# Substitutions in a nanobody against a LolA-related protein

The target was a LolA-related protein from Caldimonas.

Target sequence: MRFVRTACLLMALSSMAGSSLAWSVTELQHLLLAQPKRAIPFEEVRESPWLVTPRISRGTLHTSARGLEKRTIEPRSETWRLLDDRLEWSSSDGQPVRRVLYADAPAIAALAIALRRTVMGELKALQGDFHIEVEGNASLWNARLRPRHPDVARSLDLIELQGSQSRLQVIIVHERSGERSTIRLQY

Starting nanobody, numbered sequentially along the chain: QVQLAETGGGLVQPGGARTLSCAASESHFRSLYMGWYRQAPGKPRELVAEIDPNGTTDYGDSLKGRFTISRDNAANTVNLQMNNLAPEDTALYYCNALFLFLFSVSAYWGQGTQVTVSS

A model of the two together, with the target as the first chain:
């Protein structure tokens, strides 16, 4: 009788633990939106099958009503702007500003919109274009974004997000080319 | 990953014209910045012309009015029309592609095609 009662208690605890571990995109978005949007220091490691050593860069992510800016200051000054309708790139070395319209580049559009929305904590807006899996709990969470559209999936494999509480800490972009970017946010 | 093949080089008389063509082996050609550069022996490589995904062009300062860049997105080609050629236009002409992916700029180069302007 005592052994059977102990087994029943363990099964009940497993049941309750299972129901308390269900995370949703809505719950993660609520957590992320609790943080003010501002300038966030980062370190990025870019890996490629044809690079002997990874490229490392440092700078700041800036958010605004116009979009997301990734301002690199080391090793070289450059700015990527993820705007509503386009991606812009500029460099301090006197080169002209370069642009890619989202209408002309579906994979770039999906990635740029996903990164902008993610940094701003707006994950639910991405569910139309991405299948989103969320794991963990408030103290240690993970999300995986897989593109739904074949035109996007040909270039973009997966976006991984990791964080704790209201802090997005790591963004990992996996490209079909085998290139990988790891962006660590340094609050 | 982008392969570029230039054609149309050769020997040309002064005042003559020539069209260079560059074929790109890629499905995302429409998103590429395409261009032509040239290099004479012992000189640095210089911009001749560039055309962006929307058809906006830029030219080397001394080359406006004589040279015209155009692109055909259906054929995955970019062309350089060169008019009123002079001996100083003698160079190896390279096709170039810039691919902007998020947070990465990749440059691709052809092997080049020689244009020689004789007297």
């Amino acid at each position: 009788m005592r052994f059977v009662r102990t087994a029943c208690l363990l099964m009940a605890l497993s049941s309750m633990a299972g129901s308390s571990l269900a995370w949703s995109v809505t719950e993660l978005q609520h957590l992320l939106l609790a943080q003010p949007k501002r300038a966030i220091p980062f370190e990025e490691v870019r890996e490629s099958p044809w690079l002997v050593t990874p490229r490392i860069s440092r700078g700041t992510l800036h958010t605004s009503a116009r979009g997301l800016e990734k301002r690199t200051i080391e090793p070289r000054s450059e700015t990527w702007r993820l705007l509503d309708d386009r991606l812009e790139w500029s460099s301090s070395d006197g080169q002209p500003v370069r642009r890619v319209l989202y209408a002309d580049a579906p994979a770039i559009a999906a990635l740029a919109i996903a990164l902008r929305r993610t940094v701003m904590g707006e994950l639910k807006a991405l569910q139309g274009d991405f299948h989103i899996e969320v794991e963990g709990n408030a103290s240690l969470w993970n999300a995986r974004l897989r593109p739904r559209h074949p035109d996007v999936a040909r270039s973009l494999d997966l976006i991984e997000l990791q964080g704790s509480q209201s802090r997005l800490q790591v963004i990992i972009v996996h490209e079909r080319s085998g290139e990988r970017s790891t962006i660590r946010l340094q609050y | 990953q982008v392969q570029l093949a230039e054609t149309g080089g050769g020997l040309v008389q002064p005042g003559g014209a020539r069209t260079l063509s560059c074929a790109a082996s890629e499905s995302h050609f429409r998103s590429l910045y395409m261009g032509w550069y040239r290099q004479a022996p012992g000189k640095p490589r210089e911009l001749v012309a560039e055309i962006d995904p929307n058809g906006t062009t830029d030219y080397g300062d001394s080359l406006k009015g004589r040279f015209t860049i155009s692109r055909d997105n259906a054929a995955n080609t970019v062309n350089l029309q060169m008019n009123n050629l002079a001996p100083e236009d003698t160079a190896l002409y390279y096709c170039n592609a810039l691919f902007l992916f998020l947070f990465s700029v990749s440059a691709y180069w052809g092997q080049g095609t020689q244009v020689t302007v004789s007297s």

All structures and binding effects here were computed, and would need experiments to confirm them.

## Y33V/L100Y

In the starting nanobody, the first parent, Tyr33 of CDR1 lay against target Arg98 and hydrogen-bonded to the Arg99 backbone. Leu100 of CDR3 touched target Trp80, Arg98 and Val100. The computed guess was that Y33V/L100Y weakened binding. No reliable bound structure emerged, so either removing the ring at 33 or adding a hydroxyl at 100 could have been responsible.

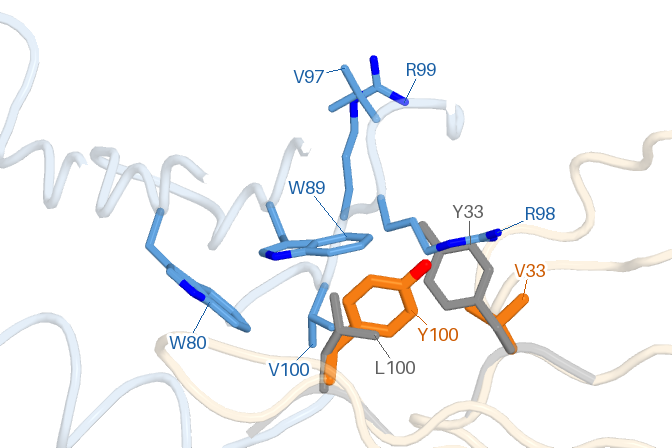
Y33V/L100Y laid onto the parent's pose near target Trp80, Arg98 and Val100, with old side chains gray, new ones orange and target residues blue. Only one of the repeated predictions is pictured each time, with dashes for its possible hydrogen bonds; some don't hold up in repeat predictions, and the text doesn't count them.

## E50N/V105A

The binder's Glu50, in CDR2, formed a salt bridge with target Arg98, while Val105 in CDR3 rested on target Trp80 and Trp89. For E50N/V105A, binding was expected to be weaker than the parent's. The mutant could not be placed with confidence. Neutral asparagine cannot form a salt bridge, a plausible cost, though the substitutions were not tested separately.

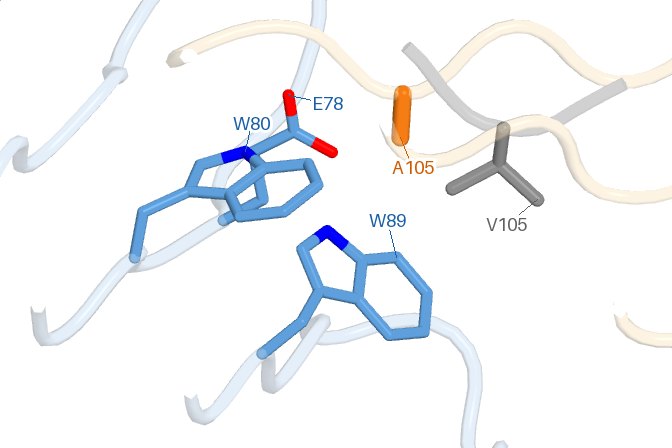
V105A beside target Glu78, Trp80 and Trp89.

## S31E/S104G

Ser31 in CDR1 had no consistent partner, and Ser104 in CDR3 only grazed target Arg46 and Trp80. Modeling suggested that the binder lost affinity upon S31E/S104G. Its position became uncertain, which such sparse contacts do not explain. Glycine may have made the loop too flexible.

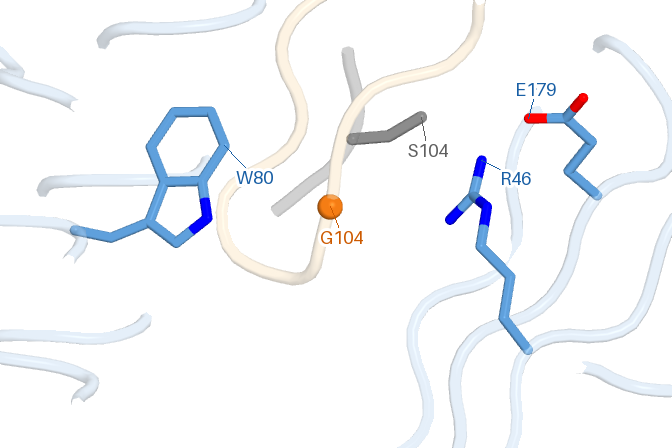
S104G near target Arg46, Trp80 and Glu179.

## L100V/F103V

This mutant shortened binder Leu100, which lay on target Trp80, Arg98 and Val100, and its CDR3 neighbor Phe103, which reached target Lys70, Trp80, Leu82, Leu115 and Ile183. With L100V/F103V in place, predicted binding fell. No clear binding mode appeared. The valines were probably too short to cover this largely hydrophobic surface.

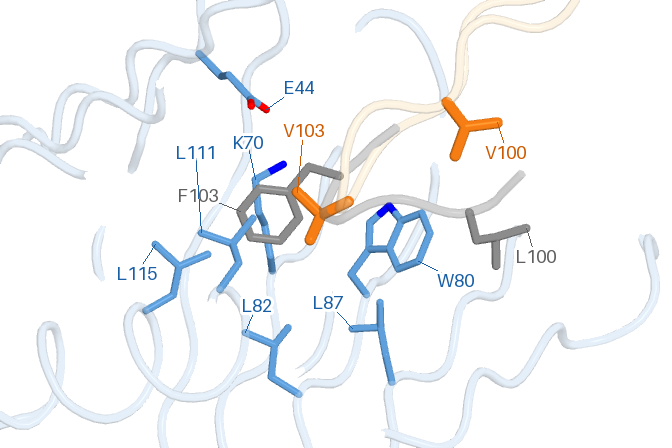
L100V/F103V among target Trp80, Leu82, Leu87 and Leu115.

## L102R/F103M

The binder's Leu102 nestled among target Leu82, Leu87, Leu111, Ala112 and Leu115, with binder Phe103 alongside on target Trp80. If given L102R/F103M, the nanobody was predicted to bind less strongly. The complex was poorly defined. Burying arginine's charge among leucines is costly and may explain the loss, although methionine could have contributed.

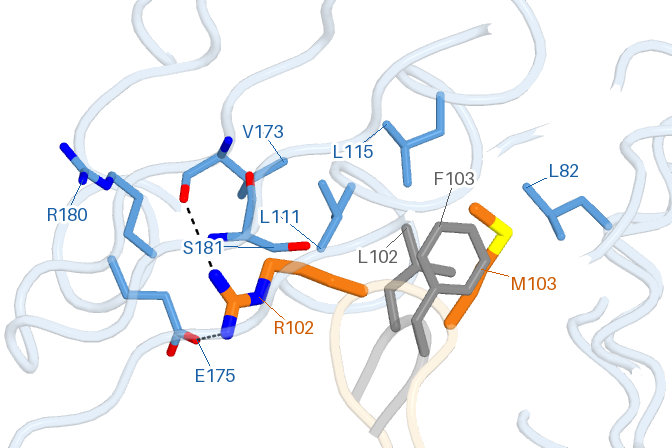
L102R/F103M near target Leu82, Leu111, Leu115 and Glu175.

## L98R/L102F

In CDR3, Leu98 touched the target's Arg98, and Leu102 occupied the target's leucine cluster. Applied to the parent, L98R/L102F was predicted to be roughly neutral, and it was not kept.

The nanobody sat differently. Its new Arg98 formed a salt bridge with target Glu179 but approached the positive Arg46. Its Phe102 met target Leu61, Leu68, Glu69, Lys70 and Leu82, with a backbone hydrogen bond to Lys70. One set of contacts had apparently been traded for another of similar worth.

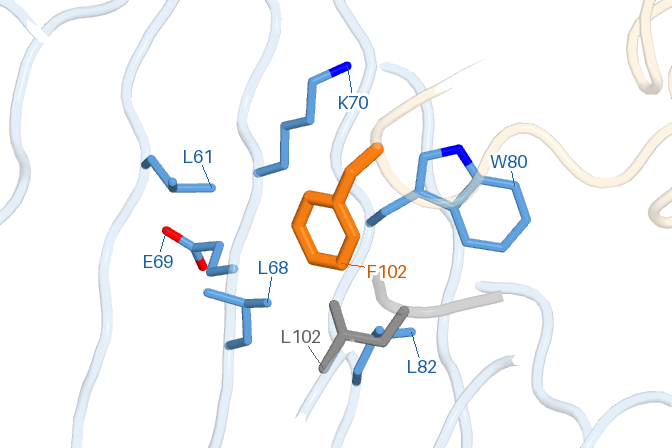
L102F near target Leu61, Leu68, Lys70 and Leu82, with the parent laid onto the new pose.

## L100F/S104K/A107Q

Binder Leu100 contacted target Trp80, Arg98 and Val100, binder Ser104 skimmed target Arg46 and Trp80, and Ala107 of CDR3 had no regular partner. The computed estimate was that L100F/S104K/A107Q greatly strengthened binding, and this mutant became the parent.

Phe100 kept leucine's partners and added target Leu87 and Trp89. Lys104 formed salt bridges with target Glu175 and Glu179, despite lying against the like-charged Arg46. Gln107 remained free. Elsewhere, binder Ser27 gained a hydrogen bond to target Arg154, while binder Leu102 left target Leu82 and Leu87. Broader hydrophobic coverage and charge pairing probably helped, but their shares could not be separated.

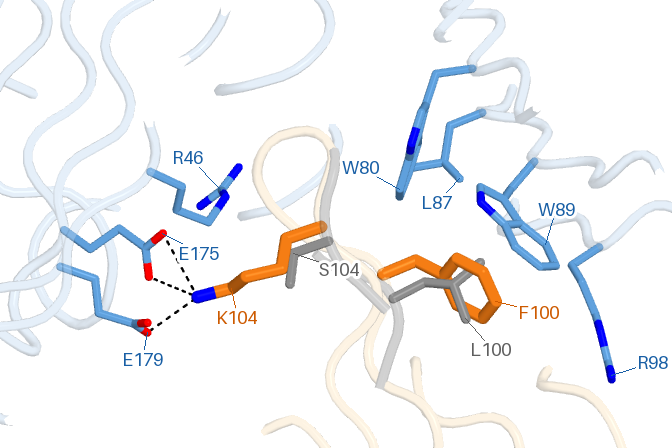
L100F and S104K with target Arg46, Leu87, Trp89, Glu175 and Glu179.

## F103G/K104H

The new parent's Phe103 touched target Lys70, Trp80, Leu82 and Leu115, and its Lys104 paired with target Glu175 and Glu179. For F103G/K104H, expected binding was far weaker than the parent's. No dependable structure resulted. Glycine has no side chain to bury and histidine is mostly uncharged, so both interactions were probably lost.

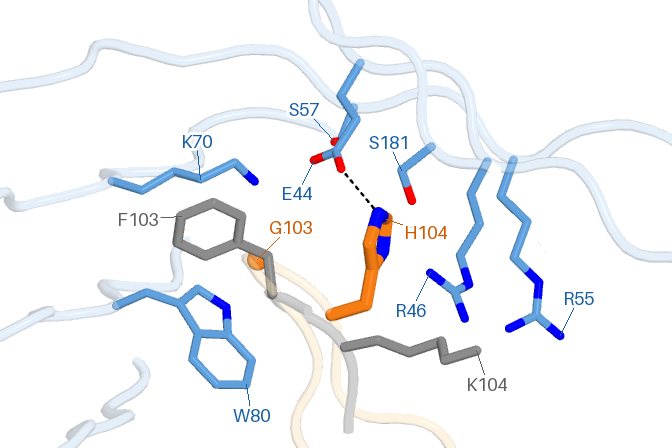
F103G/K104H near target Glu44, Arg46, Lys70 and Trp80.

## Y33E/L102H/F103K

Binder Tyr33 lay along target Arg98 and Arg99. In CDR3, Leu102 touched target Leu111, Val173 and Glu175, and Phe103 covered the patch around target Trp80. Modeling suggested a large loss of affinity upon Y33E/L102H/F103K. The mutant found no settled position, plausibly because polar and charged groups had replaced side chains suited to burial.

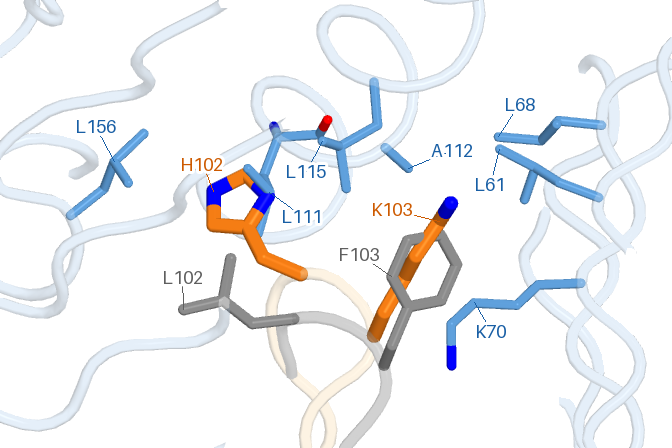
L102H and F103K laid onto the parent's pose near target Lys70, Leu111 and Leu115.

## H28F/Y33L

His28 in CDR1 brushed target Ala107, Asp151, Arg154 and Ser155, while binder Tyr33 contacted target Arg98 and hydrogen-bonded to the Arg99 backbone. With H28F/Y33L in place, modeled binding dropped.

Phe28 only grazed target Ala107. Leu33 still touched target Arg98 but lost Arg99, hydrogen bond included. A flat ring may suit this arginine surface better than a branched chain does, though Phe28 could share the blame.

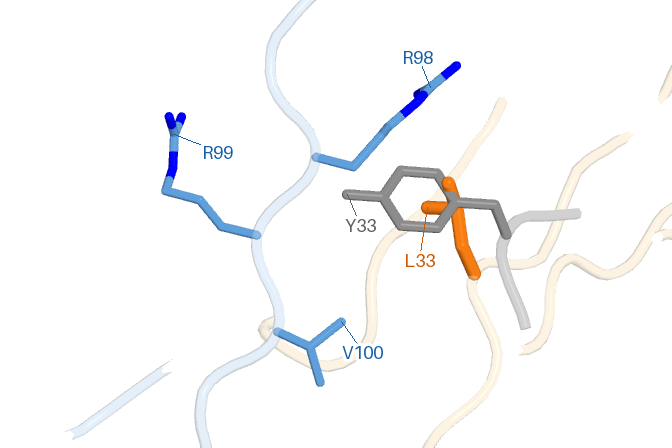
Y33L beside target Arg98, Arg99 and Val100.

## S31Y/L102E/F103S

Binder Ser31 touched target Ala105, while binder Leu102 and Phe103 covered target residues including Trp80, Leu111 and Val173. If given S31Y/L102E/F103S, the nanobody was predicted to bind far less strongly. It could not be positioned reliably. Serine likely left hydrophobic surface uncovered, and Glu102 may have been repelled by target Glu175.

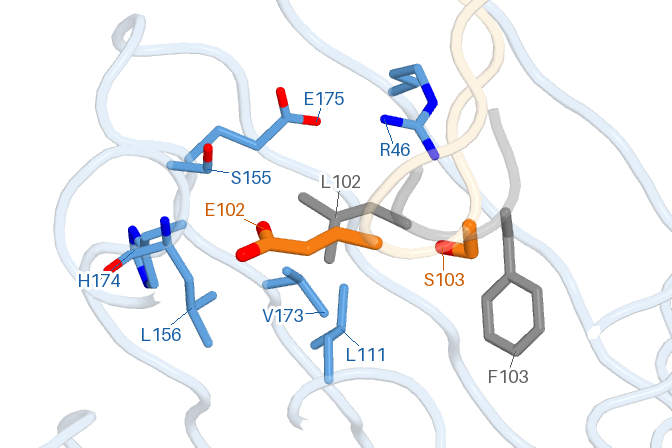
L102E and F103S laid onto the parent's pose near target Leu111, Val173 and Glu175.

## S31L/K104N

The parent's Ser31 sat against target Ala105, and its Lys104 bridged target Glu175 and Glu179. Applied here, S31L/K104N was predicted to be detrimental.

Leu31 reached target Asp104 as well as Ala105. Asn104 stayed against target Arg46 and hydrogen-bonded to Arg55, but the salt bridges vanished, as did binder Ser27's bond to target Arg154. The new neutral contacts apparently did not repay those losses.

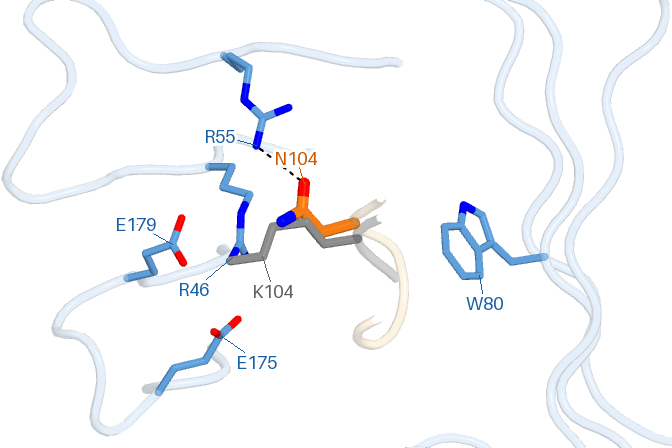
K104N among target Arg46, Arg55, Glu175 and Glu179.

## S27D/L98V/F103K

Ser27 in CDR1 hydrogen-bonded to target Arg154, binder Leu98 skimmed target Arg98, and binder Phe103 lay on the target's Trp80 patch. The computed guess was that S27D/L98V/F103K sharply weakened binding.

The nanobody shifted, leaving Asp27 without a partner and Val98 against target Arg98. Lys103 touched target Leu111 and formed a salt bridge with Glu44, but sat near the positive Arg46 and Lys70. Repulsion and lost hydrophobic contact probably outweighed that bridge.

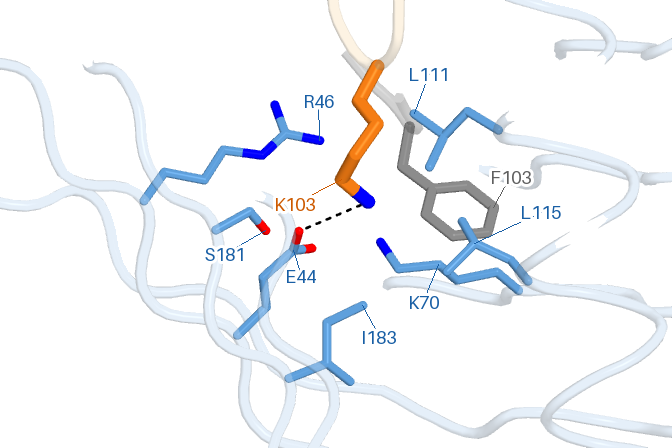
F103K among target Glu44, Arg46, Lys70 and Leu111.

## L98F/F103L

Binder Leu98 made only glancing contact with target Arg98, while binder Phe103 met target Lys70, Trp80, Leu82 and Leu115. For L98F/F103L, binding was expected to be stronger than the parent's, and both substitutions were carried forward.

In a shifted pose, Phe98 lay against target Trp89 and Arg98. Leu103 settled among target Trp80, Leu82, Leu87, Leu111, Ala112 and Leu115, and its backbone hydrogen bond moved from target Trp80 to Arg46. Framework Leu47 also reached target Pro96, although some CDR1 contacts were lost. Leucine may have fitted the cluster better while the ring at 98 filled a gap, but neither was tested alone.

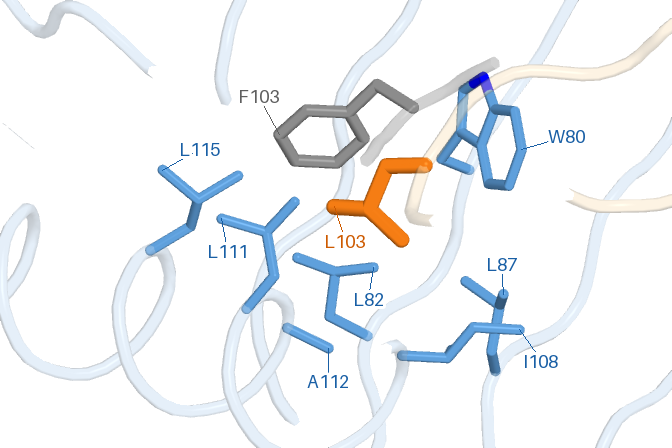
F103L among target Trp80, Leu82, Leu87, Leu111 and Leu115.

## Y33F/V105G

Binder Tyr33 still touched target Arg98 and hydrogen-bonded to the Arg99 backbone, and binder Val105 rested on target Trp80 and Trp89. Modeling suggested that the nanobody gained affinity upon Y33F/V105G, making this mutant the parent.

Phe33 contacted target Arg98 and Val100 without the hydrogen bond, hinting that the ring mattered more than the hydroxyl. Gly105 scarcely reached target Trp80. It may have eased the loop's fit or simply been tolerated.

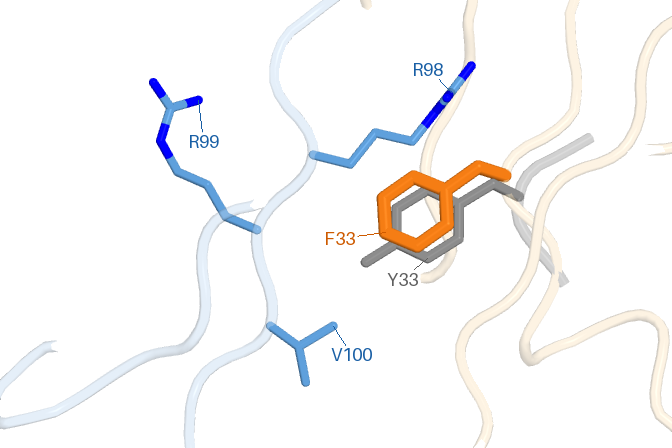
Y33F beside target Arg98, Arg99 and Val100.

## F98L/L103I

The parent's Phe98 lay against target Trp89 and Arg98, and its Leu103 sat in the target's leucine cluster. With F98L/L103I in place, predicted binding fell steeply. No trustworthy complex emerged. Earlier parents had managed with Leu98, so isoleucine's branching near the backbone may have fitted poorly, or the shifted pose may have depended on Phe98.

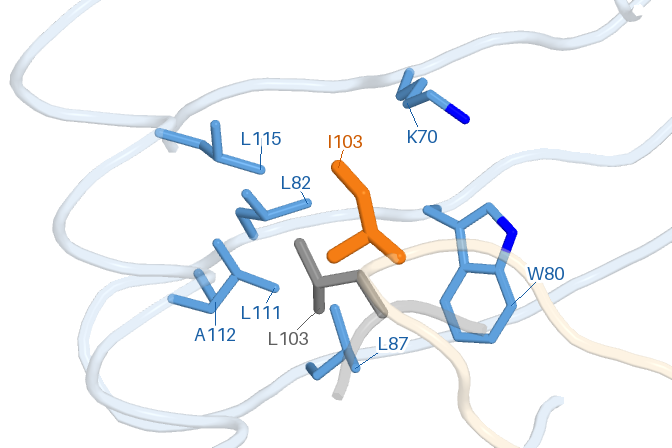
L103I among target Trp80, Leu82, Leu87 and Leu111.

## G55D/K104P

Gly55 in CDR2 had no lasting target contact, whereas binder Lys104 lay along target Arg46 and paired with Glu175 and Glu179. If given G55D/K104P, the nanobody was expected to bind much less strongly. Its placement was unresolved. Proline removes the charge and restricts the backbone, either of which could have upset CDR3, though a cost from Asp55 remained possible.

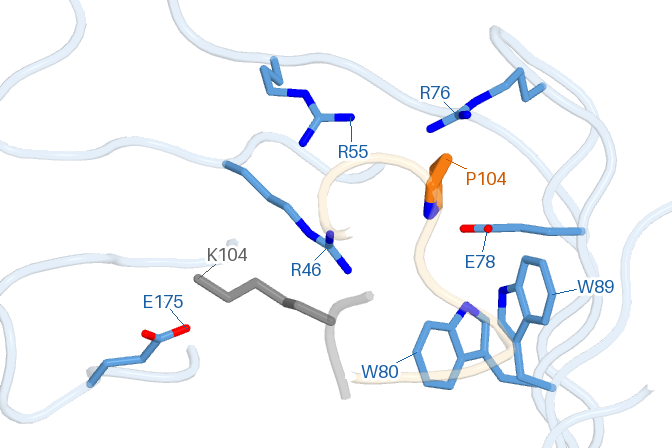
K104P laid onto the parent's pose near target Arg46, Trp80 and Glu175.

## D58V/N96L

Asp58 in CDR2 touched target Pro96, and Asn96 at the base of CDR3 just brushed target Arg98. Applied to the parent, D58V/N96L was predicted to be beneficial, and it was kept.

Val58 still touched target Pro96, and Leu96 still only brushed target Arg98, so the contacts did not explain the gain. Nonpolar valine may simply have been a better neighbor for a proline ring.

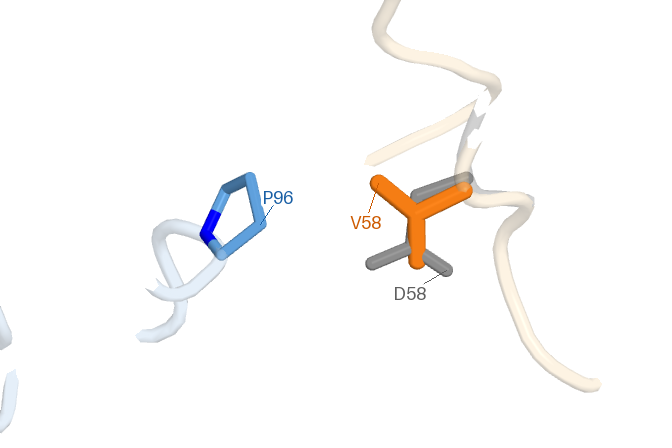
D58V beside target Pro96.

## The resulting nanobody

That mutant was the best design overall, predicted to bind far better than the start and with a confidently modeled interface. It carried Y33F/D58V/N96L/L98F/L100F/F103L/S104K/V105G/A107Q.

Final sequence: QVQLAETGGGLVQPGGARTLSCAASESHFRSLFMGWYRQAPGKPRELVAEIDPNGTTVYGDSLKGRFTISRDNAANTVNLQMNNLAPEDTALYYCLAFFFFLLKGSQYWGQGTQVTVSS

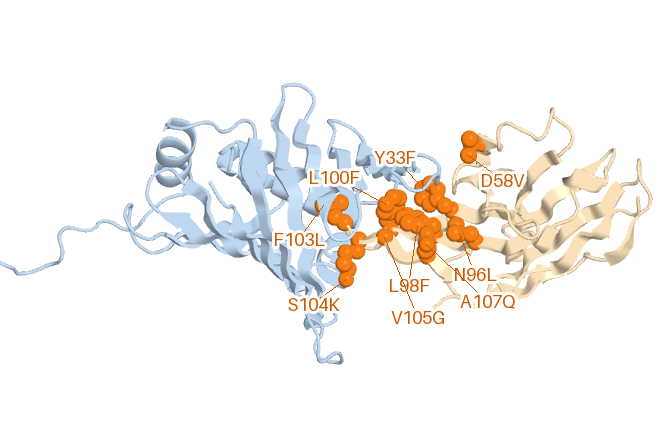
The final complex, with the target pale blue, the binder pale orange and side chains that differ from the start as orange spheres.

## What this target wants from a binder

The predictions favored a hydrophobic CDR3 with well-matched shapes. That meant phenylalanine at 100 against target Trp80, Leu87 and Trp89, leucine at 103 among target Leu82, Leu87 and Leu111, and leucine at 102 beside target Ala107 and Leu111.

Around that core, they favored complementary charges, with binder Lys104 facing target Glu175 and Glu179, and binder Glu50 facing target Arg98. The same arginine appeared to suit aromatic rings at binder positions 33 and 98, while target Pro96 accommodated the binder's nonpolar Leu47 and Val58.

The predictions disfavored mutants with polar or charged residues at 102 or 103, small or beta-branched residues at 103, no ring at 33, or no charge at 50 or 104 where a salt bridge had formed. Because every mutant combined substitutions, each of these preferences remains an inference.